Target, a DUF1987 domain-containing protein from a Bacteroidota bacterium: MAFHLSPTLHTPEMRLSTADNRLVLRGVCFPENSLELFRPLRTYLEENLSALLLKPLEVYVELSYINSSSQRELYRLLYDFLQKGGQVKLIIYEGEEDDELEDLRHVVHGLEHLSGITVEYRPGHYGEPASSPSA

Starting binder, a minibinder of 93 residues: SEEEEEELEKAIKEFEEEFEKMLEEGGLEELEKGLQDLYTLVRKAYRKGEMSEEVARRIRRFFIKLLREVDRKLNEDVMDELYGRFSEKKEEQ

Predicted structure:
């Protein structure tokens, strides 16, 4: 079973798979109302909480811009999940420029000291194979 | 071409100068909306084949830079909350 919200010019693609324990956010994120954008995702996560608690939730983020109100909603989503006993592996895809990660560093700063979360920065794009290590 | 690149850089610089004036004048919510609308127009023009991918990328990055500046001024308290730090509130109405 999966949640899927298609991207728009102002909002990201959002996918949450309970079978894979995977949340994917890709694109840009500056909706008029961040609460309303995130509400369906939050509702789905809450309705499937028992399944999502069984193993770490892998959260892949590839956003070229995310405004402050949406940063707060993403923070709250992950924080609440952690407080309910969840575990998170947060993977953030780097952009080509140093400032492309600035927005997400704010979210990470609020979360990285909490129990149950790890944060990894990756080059490249979501969907590329990571199973062929050069080492 | 080099001439097209020079015209683009000039246009970007002139826009940025006007943006700074508008930023000082207030009305940040209207400015943010205008920047979002312009970003959308650039995306549509690219989809219609009216600009190259390289030009579209440069203009998109420029508008995102300006959107960040406006957003930070509009939402200073949200940014302080996300940092989780004890900083002085700079509330002035």
């Amino acid at each position: 079973m999966a949640f899927h919200l298609s991207p728009t010019l102002h909002t990201p693609e959002m996918r949450l798979s309970t079978a894979d324990n995977r949340l994917v956010l890709r694109g840009v994120c500056f909706p008029e109302n961040s609460l309303e954008l995130f509400r369906p995702l939050r509702t789905y996560l809450e309705e499937n909480l028992s399944a999502l608690l069984l193993k770490p939730l892998e959260v892949y983020v590839e956003l070229s811009y995310i405004n402050s109100s949406s940063q707060r909603e993403l923070y709250r989503l992950l924080y609440d999940f952690l407080q309910k006993g969840g575990q998170v592996k947060l993977i953030i895809y780097e952009g080509e420029e140093d400032d492309e990660l600035e927005d997400l560093r704010h979210v990470v700063h609020g979360l990285e000291h909490l129990s149950g979360i790890t944060v990894e920065y990756r080059p490249g794009h979501y969907g590329e194979p990571a199973s062929s290590p050069s080492a | 071409s080099e001439e097209e690149e020079e015209e683009l850089e000039k246009a970007i610089k002139e826009f940025e100068e006007e943006f700074e004036k508008m930023l000082e004048e207030g009305g940040l919510e209207e400015l943010e909306k205008g920047l979002q609308d312009l970003y959308t127009l650039v995306r549509k023009a690219y989809r219609k084949g009216e600009m190259s991918e390289e030009v579209a990328r440069r203009i998109r990055r420029f508008f995102i830079k300006l959107l960040r500046e406006v957003d930070r001024k509009l939402n200073e308290d949200v940014m302080d909350e996300l940092y989780g730090r004890f900083s002085e509130k700079k509330e002035e109405q």

The complexes and the changes in binding described here were all computed by a model; none was observed in an experiment. Each mutant was built on the best design available at that point, called the running best, and compared with it.

The binder met the target through its second and third helices. On helix 2, binder Q36 and Y39 lay against target F30, and R43 against target L9. Helix 3 carried most of the contact. Its I64 and L67 packed on target Y65, while R57, R61, R68 and R72 faced a target stretch rich in acids, from E96 to D103. Further along, binder D71, V78, M79, L82 and Y83 met two target helices, one running from S68 to Y75 and the other bearing H106 and H109. The site therefore offered a greasy patch, an acidic edge and a mixed surface of polar and aromatic groups.

## Q36L + D71E

This mutant joined a replacement on each interface helix. Q36, on helix 2, packed on target F30. D71, on helix 3, packed on target N67 and S68 and hydrogen-bonded to both the backbone and the side chain of S68.

Predicted affinity for the target, with the running best as reference, decreased greatly, and the starting design was kept. The model settled on no reliable placement for the complex, so no new contacts can be described. Glutamate keeps aspartate's charge but is longer, and may have fitted poorly beside S68; the leucine may equally have contributed.

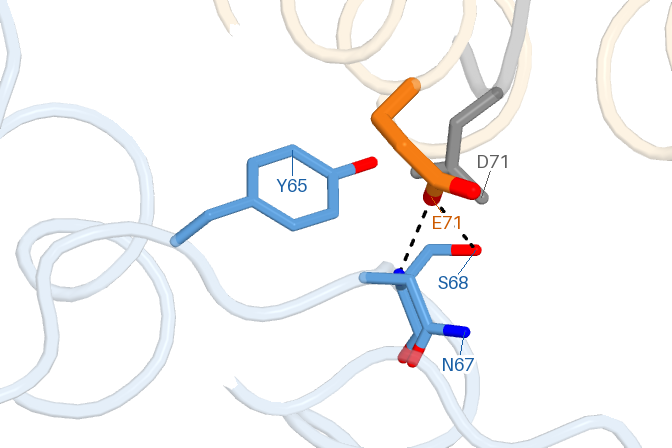
Close-up of D71E near target residues Y65, N67 and S68, with the old side chain in gray, the new one in orange and the target's residues in blue. Throughout, dashed lines are the polar contacts of just the one model drawn; the text counts only contacts that most of the models share.

## R68H

R68, in the middle of helix 3, packed on target Y65, hydrogen-bonded to the backbone of D99 and formed salt bridges with D99 and D103. The replacement put histidine there.

The R68H binder was predicted to be a much poorer one than the running best, which stayed in place. Again the model gave no trustworthy arrangement of the two chains. Histidine is shorter than arginine and mostly uncharged at neutral pH, so it was probably a weak substitute opposite two acids.

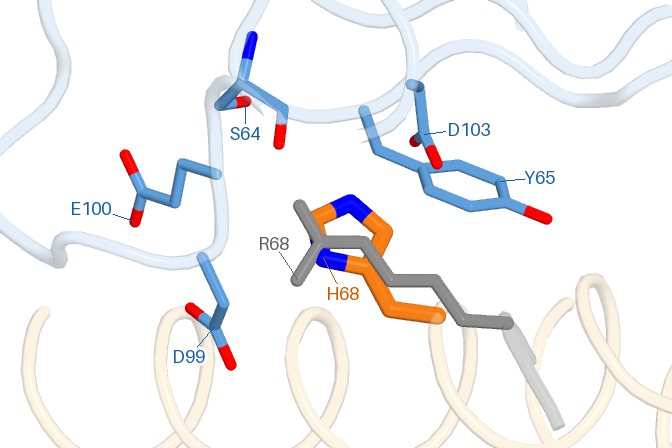
Close-up of R68H with target residues S64, Y65, D99, E100 and D103.

## L82H

L82, towards the end of helix 3, packed on target Q71, R72, Y75 and H106. Histidine replaced it.

L82H was likely, relative to the running best, detrimental to binding the target, and it was not carried forward. The new H82 packed only on R72, and the binder shifted in its modelled pose. F86 gained packing on target Y75, but R57 lost its salt bridge with E96, and V78 lost its packing on S68 and R72. A polar ring probably suited this partly greasy contact less well than leucine.

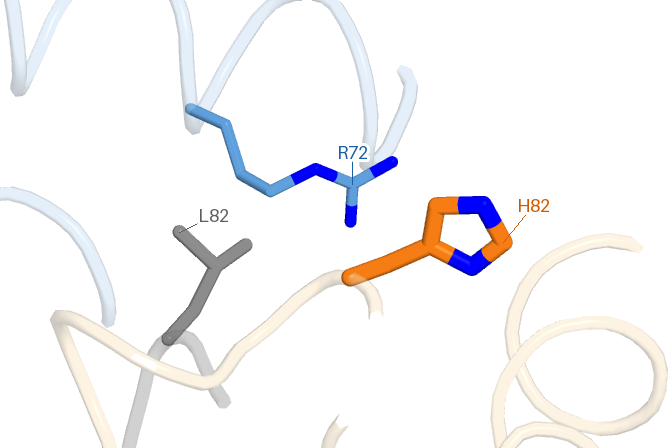
Close-up of L82H with target residue R72, the old binder laid onto the new pose.

## I64L + V78D

I64 packed on target Y65, and V78, further along the same helix, packed on target S68 and R72. The mutant carried leucine at the first position and aspartate at the second.

The calculations indicated that I64L + V78D favored complex formation with the target, and the pair became the running best. L64 packed on V28 as well as Y65, whereas D78 made only marginal contact with R72. The pose shifted: Y39 now packed on target H10, and L67 packed on F30 and hydrogen-bonded to Y65 through its own backbone. The salt bridge from E81 to R72 and the packing of L82 on H106 were lost. The added greasy contact at position 64 may have helped, but the two replacements were not separated.

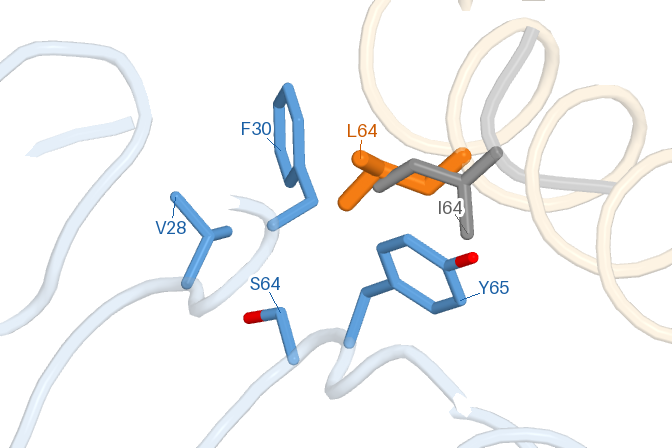
Close-up of I64L with target residues V28, F30, S64 and Y65.

## Y39V + S87T

Y39, on helix 2, packed on target H10 and F30. S87, near the end of helix 3, had no lasting contact with the target. Valine and threonine took their places.

With Y39V + S87T introduced, the predicted verdict for binding was impairment, and the running best was retained. V39 still packed on F30 but no longer on H10, and T87 touched nothing steadily. T40 lost a hydrogen bond to H10, and L67 lost both its packing on F30 and its backbone hydrogen bond to Y65. Valine's smaller, non-aromatic side chain may explain the lost H10 contact, though the mutant does not formally isolate Y39V.

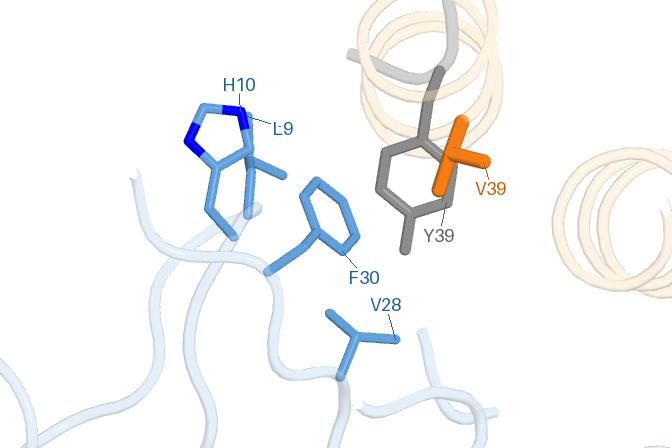
Close-up of Y39V with target residues L9, H10, V28 and F30.

## F86Y

F86, close to the end of helix 3, packed on target H106. Tyrosine kept the ring and added a hydroxyl group.

Affinity for the target, measured against the running best, was predicted to be maintained, and the replacement was not adopted. Y86 had no steady contact with the target, while R72 gained a salt bridge with E102. That new charge pairing may have offset the lost packing.

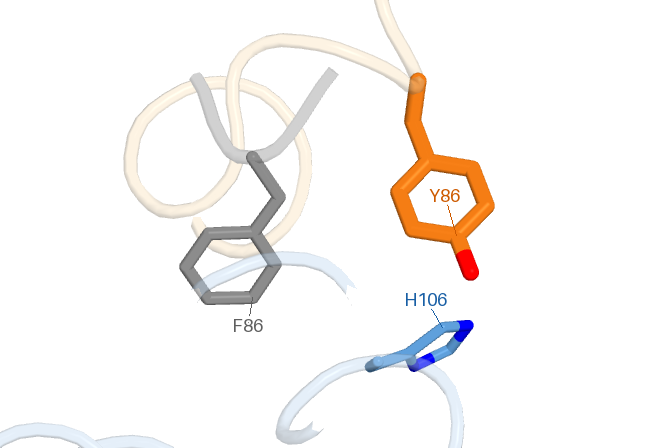
Close-up of F86Y with target residue H106, the old binder laid onto the new pose.

## R60T

R60, on helix 3, hydrogen-bonded to target S64. Threonine, shorter and uncharged, replaced it.

The R60T binder was likely on par with the running best by prediction, and arginine stayed. T60 made no steady contact, although neighboring R61 now packed on E96. The hydrogen bond to S64 had probably contributed little.

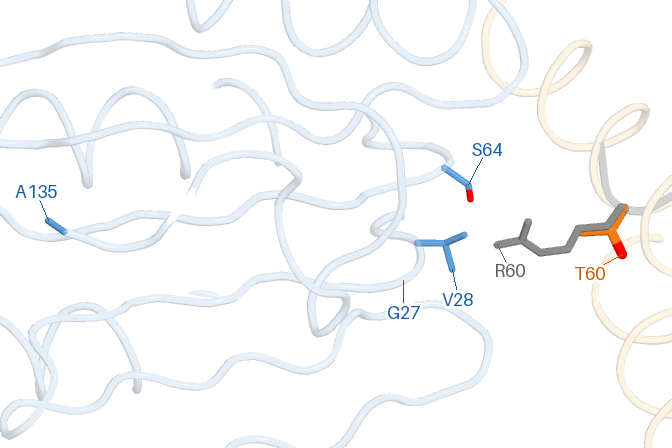
Close-up of R60T with target residues G27, V28, S64 and A135.

## D78W + M79Y

Two adjacent helix 3 positions changed together. D78 barely met target R72, and M79 packed on target H106. The replacements were tryptophan and tyrosine, both large and aromatic.

Relative to the running best, D78W + M79Y was predicted to be beneficial for binding the target, and both replacements were carried forward. W78 packed on S68, Q71 and R72, Y79 packed on S68, Q71 and H106, and each hydrogen-bonded to Q71. Elsewhere, R43 gained a hydrogen bond to the backbone of L9, L82 packed on H106 and Y83 hydrogen-bonded to H106. Y39 lost its packing on H10, and R60 its hydrogen bond to S64. Broad aromatic side chains able to form hydrogen bonds plausibly suited this mixed surface, but the pair shares the credit.

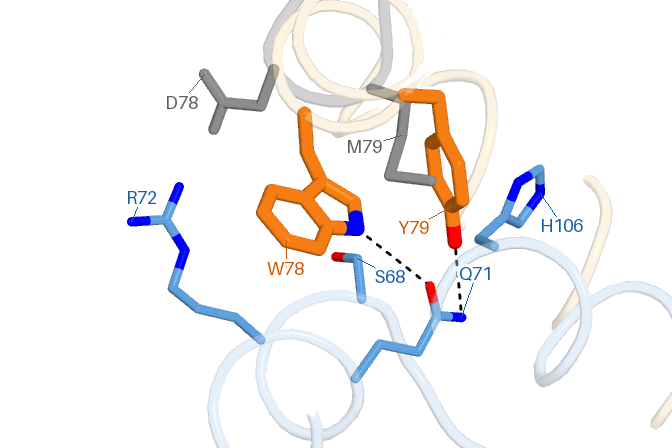
Close-up of D78W and M79Y with target residues S68, Q71, R72 and H106.

## L82F + F86Y

L82 packed on target H106, and F86 now packed on target H109. Phenylalanine replaced the leucine, and tyrosine the phenylalanine.

The calculations indicated that L82F + F86Y was neutral toward complex formation with the target, and the running best did not change. F82 formed a hydrogen bond to H109 through its backbone, and Y86 had no steady contact. Y39 regained packing on H10, but hydrogen bonds from R43 to the L9 backbone, from W78 to Q71 and from Y83 to H106 disappeared. So many losses would suggest a weaker complex, and the contacts do not explain why none was predicted.

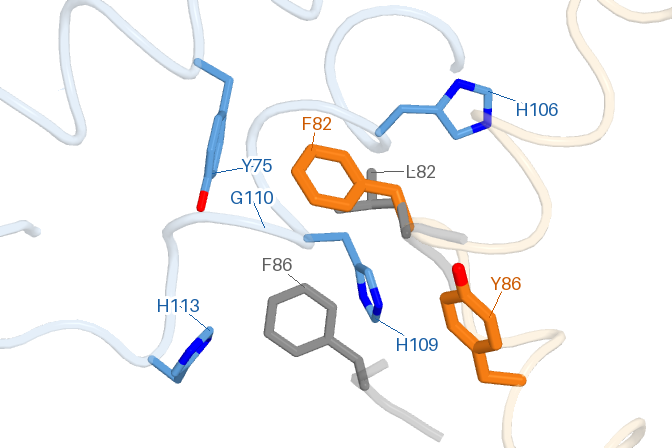
Close-up of L82F and F86Y with target residues Y75, H106, H109, G110 and H113.

## R57Q + R61Q

Both positions lie on helix 3 beside the target's acidic stretch. R57 only grazed E96, while R61 formed salt bridges with E96 and E97. Glutamine, polar but uncharged, replaced both.

With R57Q + R61Q introduced, the predicted verdict for binding was no change, and the arginines were kept. Q57 still grazed E96, and Q61 made slight contact with E97 and E100. R60 regained its hydrogen bond to S64, while R43 lost the one to the L9 backbone and Y83 the one to H106. These salt bridges were perhaps worth little here.

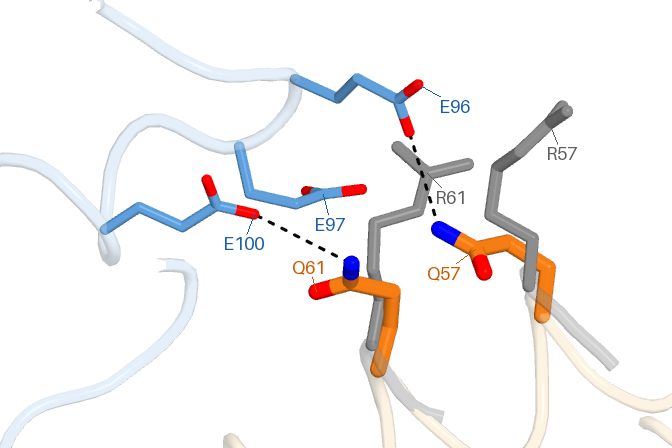
Close-up of R57Q and R61Q with target residues E96, E97 and E100.

## Y79T + F86A

Y79 packed on target S68, Q71 and H106 and hydrogen-bonded to Q71. F86 packed on target H109. Threonine and alanine, both much smaller, replaced them.

Predicted affinity decreased in comparison with the running best, which was kept. T79 had only a faint contact with H106, and A86 had none that lasted. R60 gained a hydrogen bond to S64, but N75 lost one to S68. The loss of aromatic surface probably mattered. F86Y alone had been tolerated without steady contact, which points towards position 79 without proving it.

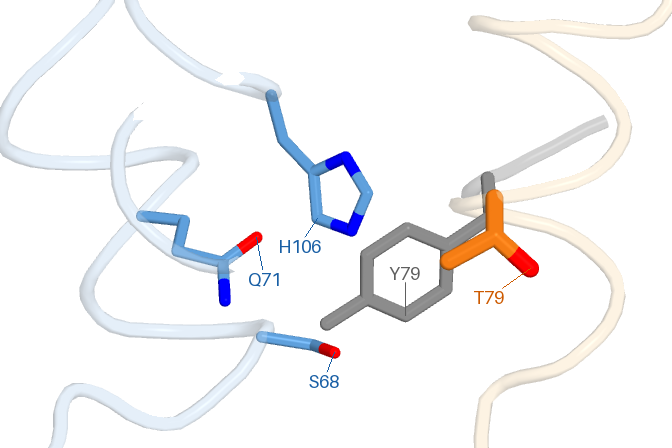
Close-up of Y79T with target residues S68, Q71 and H106.

## L64M + L67F

L64 packed on target Y65. L67, one turn further along helix 3, packed on Y65 and hydrogen-bonded to it through its backbone. Methionine and phenylalanine replaced them.

The L64M + L67F binder was likely much poorer than the running best by prediction, and neither replacement was kept. Yet M64 and F67 both packed on F30 and Y65, and F67 kept the backbone hydrogen bond. T40 packed on L9 but lost its hydrogen bond to H10; R60 gained one to S64; R43 lost its hydrogen bond to the L9 backbone, and K44 its packing on L9. The contacts do not account for so large a drop.

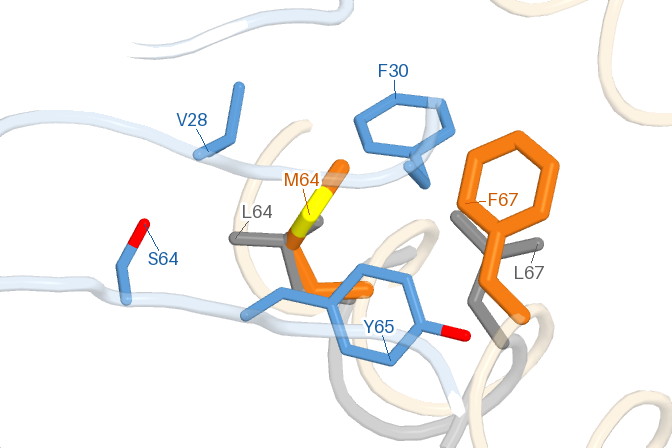
Close-up of L64M and L67F with target residues V28, F30, S64 and Y65.

## F86L

F86 packed on target H109. Leucine replaced it, trading an aromatic ring for a branched, greasy side chain.

F86L was predicted to be neutral for binding the target relative to the running best, so phenylalanine remained. L86 also packed on H109, and K89 gained packing on H113. R61 lost its salt bridge with E97, and Y83 its hydrogen bond to H106. Either hydrophobic side chain probably served at this position.

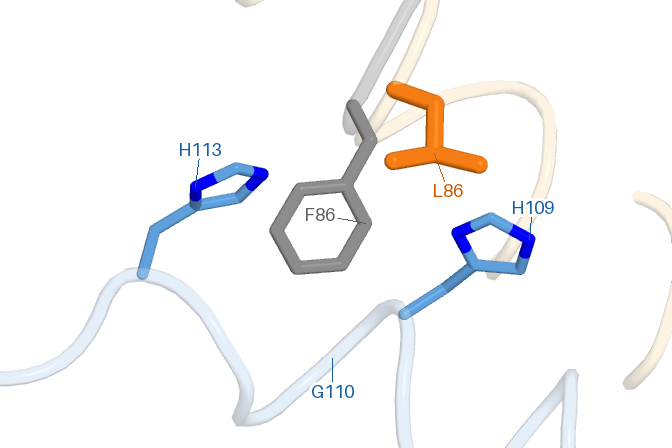
Close-up of F86L with target residues H109, G110 and H113.

## Y83N

Y83 hydrogen-bonded to target H106 and packed on both H106 and H109. Asparagine, smaller and without a ring, replaced it.

The calculations indicated that Y83N was neutral toward complex formation with the target, and tyrosine stayed. N83 only brushed against H106. Y39 gained packing on H10, while R43 lost its hydrogen bond to the L9 backbone. The visible contacts of Y83 were apparently not decisive.

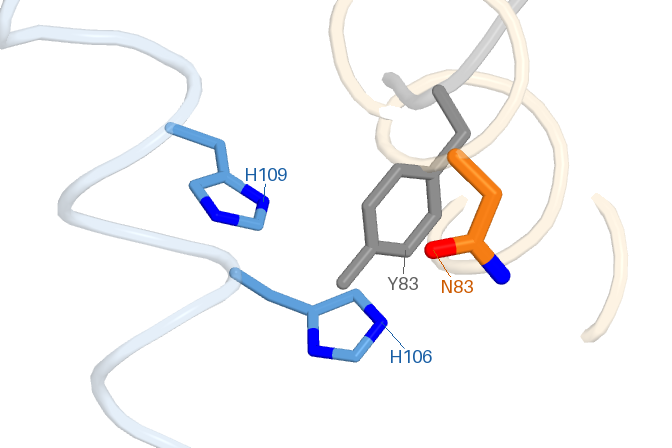
Close-up of Y83N with target residues H106 and H109.

## R47E + Y83F

R47, on helix 2, packed on target L9. Y83 had the same contacts with H106 and H109 as before. Glutamate reversed the charge at position 47, and phenylalanine removed the tyrosine's hydroxyl group.

With R47E + Y83F introduced, the predicted verdict for binding was no change, and the running best stood. E47 kept only a trace of contact with L9. F83 still packed on H109 but lost the hydrogen bond to H106 and the packing there. Neither set of lost contacts appeared critical.

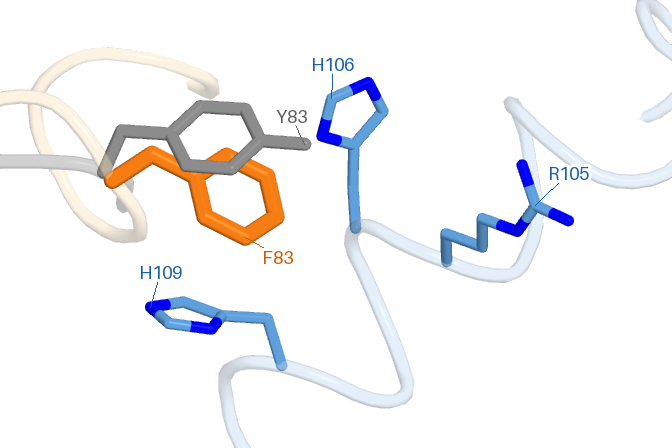
Close-up of Y83F with target residues R105, H106 and H109.

## W78N

W78 packed on target S68, Q71 and R72 and hydrogen-bonded to Q71. Asparagine kept a polar group but gave up the large aromatic surface.

Predicted affinity for the target fell greatly against the running best, so tryptophan was retained. N78 had no steady contact with the target. As the only replacement in this mutant, it tied the loss to position 78, where the tryptophan's broad surface probably mattered.

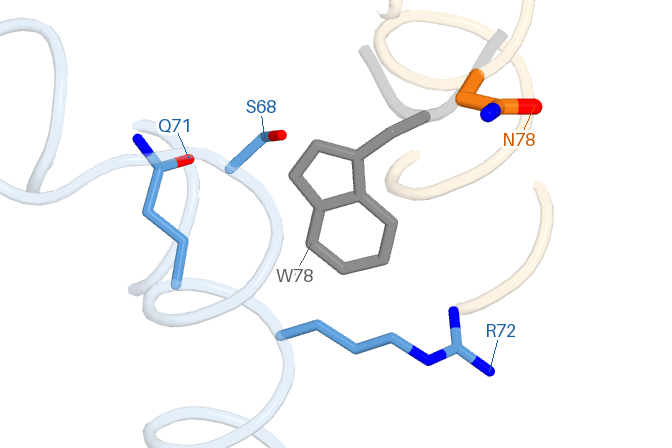
Close-up of W78N with target residues S68, Q71 and R72.

## Q36A + R72E

Q36 packed on target F30, and R72, on helix 3, formed a salt bridge with target D103. Alanine replaced the glutamine, and glutamate reversed the charge of the arginine.

The Q36A + R72E binder was likely far poorer than the running best by prediction, and both original residues stayed. A36 still packed on F30, but E72 had no steady contact. The pose shifted: D37 hydrogen-bonded to H10, Y39 hydrogen-bonded to S64, and T40 packed on L9 while losing its hydrogen bond to H10. R43 lost its hydrogen bond to the L9 backbone and its packing on L9. A negative charge beside target acids was probably unfavorable, though the share of Q36A is unknown.

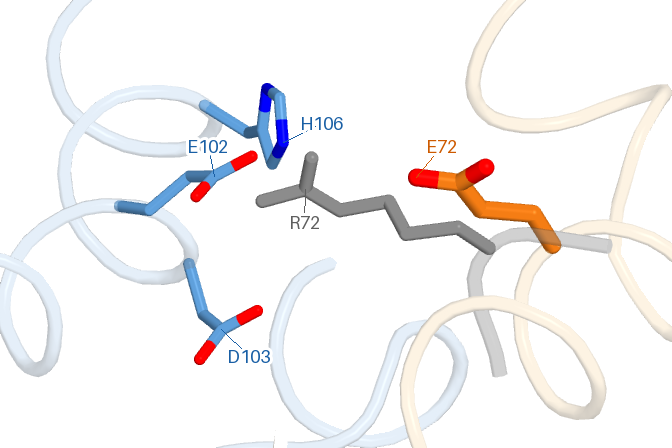
Close-up of R72E with target residues E102, D103 and H106.

## D71S

D71 packed on target N67 and S68 and hydrogen-bonded to the side chain and backbone of S68. Serine, smaller and uncharged, replaced it.

D71S was predicted to be beneficial for binding the target relative to the running best, and it was adopted. S71 itself made only light contact with N67, S68, Q71 and D103. The pose shifted, and binder E32 now hydrogen-bonded to the side chain and backbone of S68, while Q36 hydrogen-bonded to Y65. R47 lost its packing on L9, R61 its salt bridge with E96, and L67 its backbone hydrogen bond to Y65. Removing a negative charge near D103 may have helped.

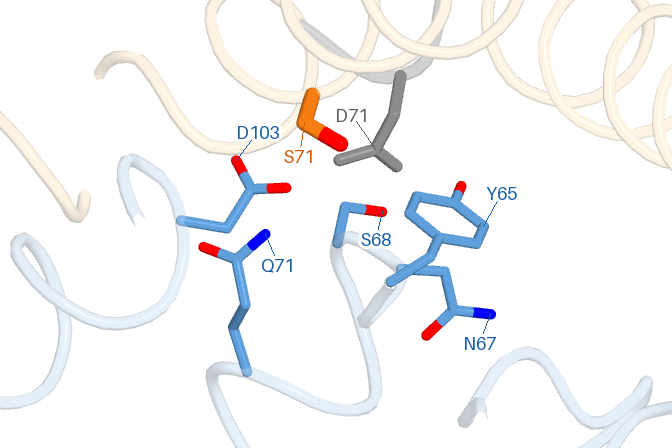
Close-up of D71S with target residues Y65, N67, S68, Q71 and D103.

## The final design

The D71S mutant was the best design overall, with predicted binding far better than that of the starting binder. It combined I64L, D71S, V78W and M79Y.

Final binder: SEEEEEELEKAIKEFEEEFEKMLEEGGLEELEKGLQDLYTLVRKAYRKGEMSEEVARRIRRFFLKLLREVSRKLNEDWYDELYGRFSEKKEEQ

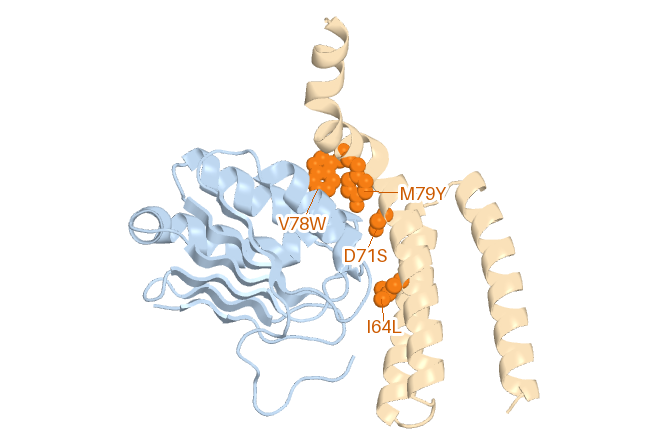
The whole final complex, with the target in pale blue, the binder in pale orange and the side chains that differ from the start shown as orange spheres.

## What this target wants from a binder

The predictions favored a helix 3 that changes character along its length. Near target Y65, they favored leucine at binder positions 64 and 67. Methionine and phenylalanine there, tried only together, were strongly disfavored despite keeping their contacts.

Beside the target's acids, the clearest need was for arginine at position 68, where histidine alone brought a large predicted loss. Arginine at 72 also looked valuable, although its reversal to glutamate was tested only alongside Q36A. Not every positive charge mattered equally: R60 could be replaced alone, and R57 and R61 together, without a predicted change. At position 71, serine was favored over aspartate. Glutamate there fared badly, but only in company with Q36L.

Against target S68, Q71, R72 and H106, the predictions favored large aromatic side chains that can also hydrogen-bond. Tryptophan at 78 had the firmest support, since asparagine alone was strongly disfavored. Tyrosine at 79 was supported only by paired replacements. Position 82 favored a hydrophobic side chain: histidine was worse, while phenylalanine, tested with F86Y, was tolerated.

On helix 2, tyrosine at 39 appeared preferable to valine, with slight doubt because S87T came with it. Positions 83 and 86 were more forgiving and offer room for variation. The main things to avoid were negative charge facing the acidic edge, small or poorly matched side chains at 78 and probably 79, and the assumption that more contacts must mean stronger binding. D71S gave up direct contacts, yet was predicted to improve the complex.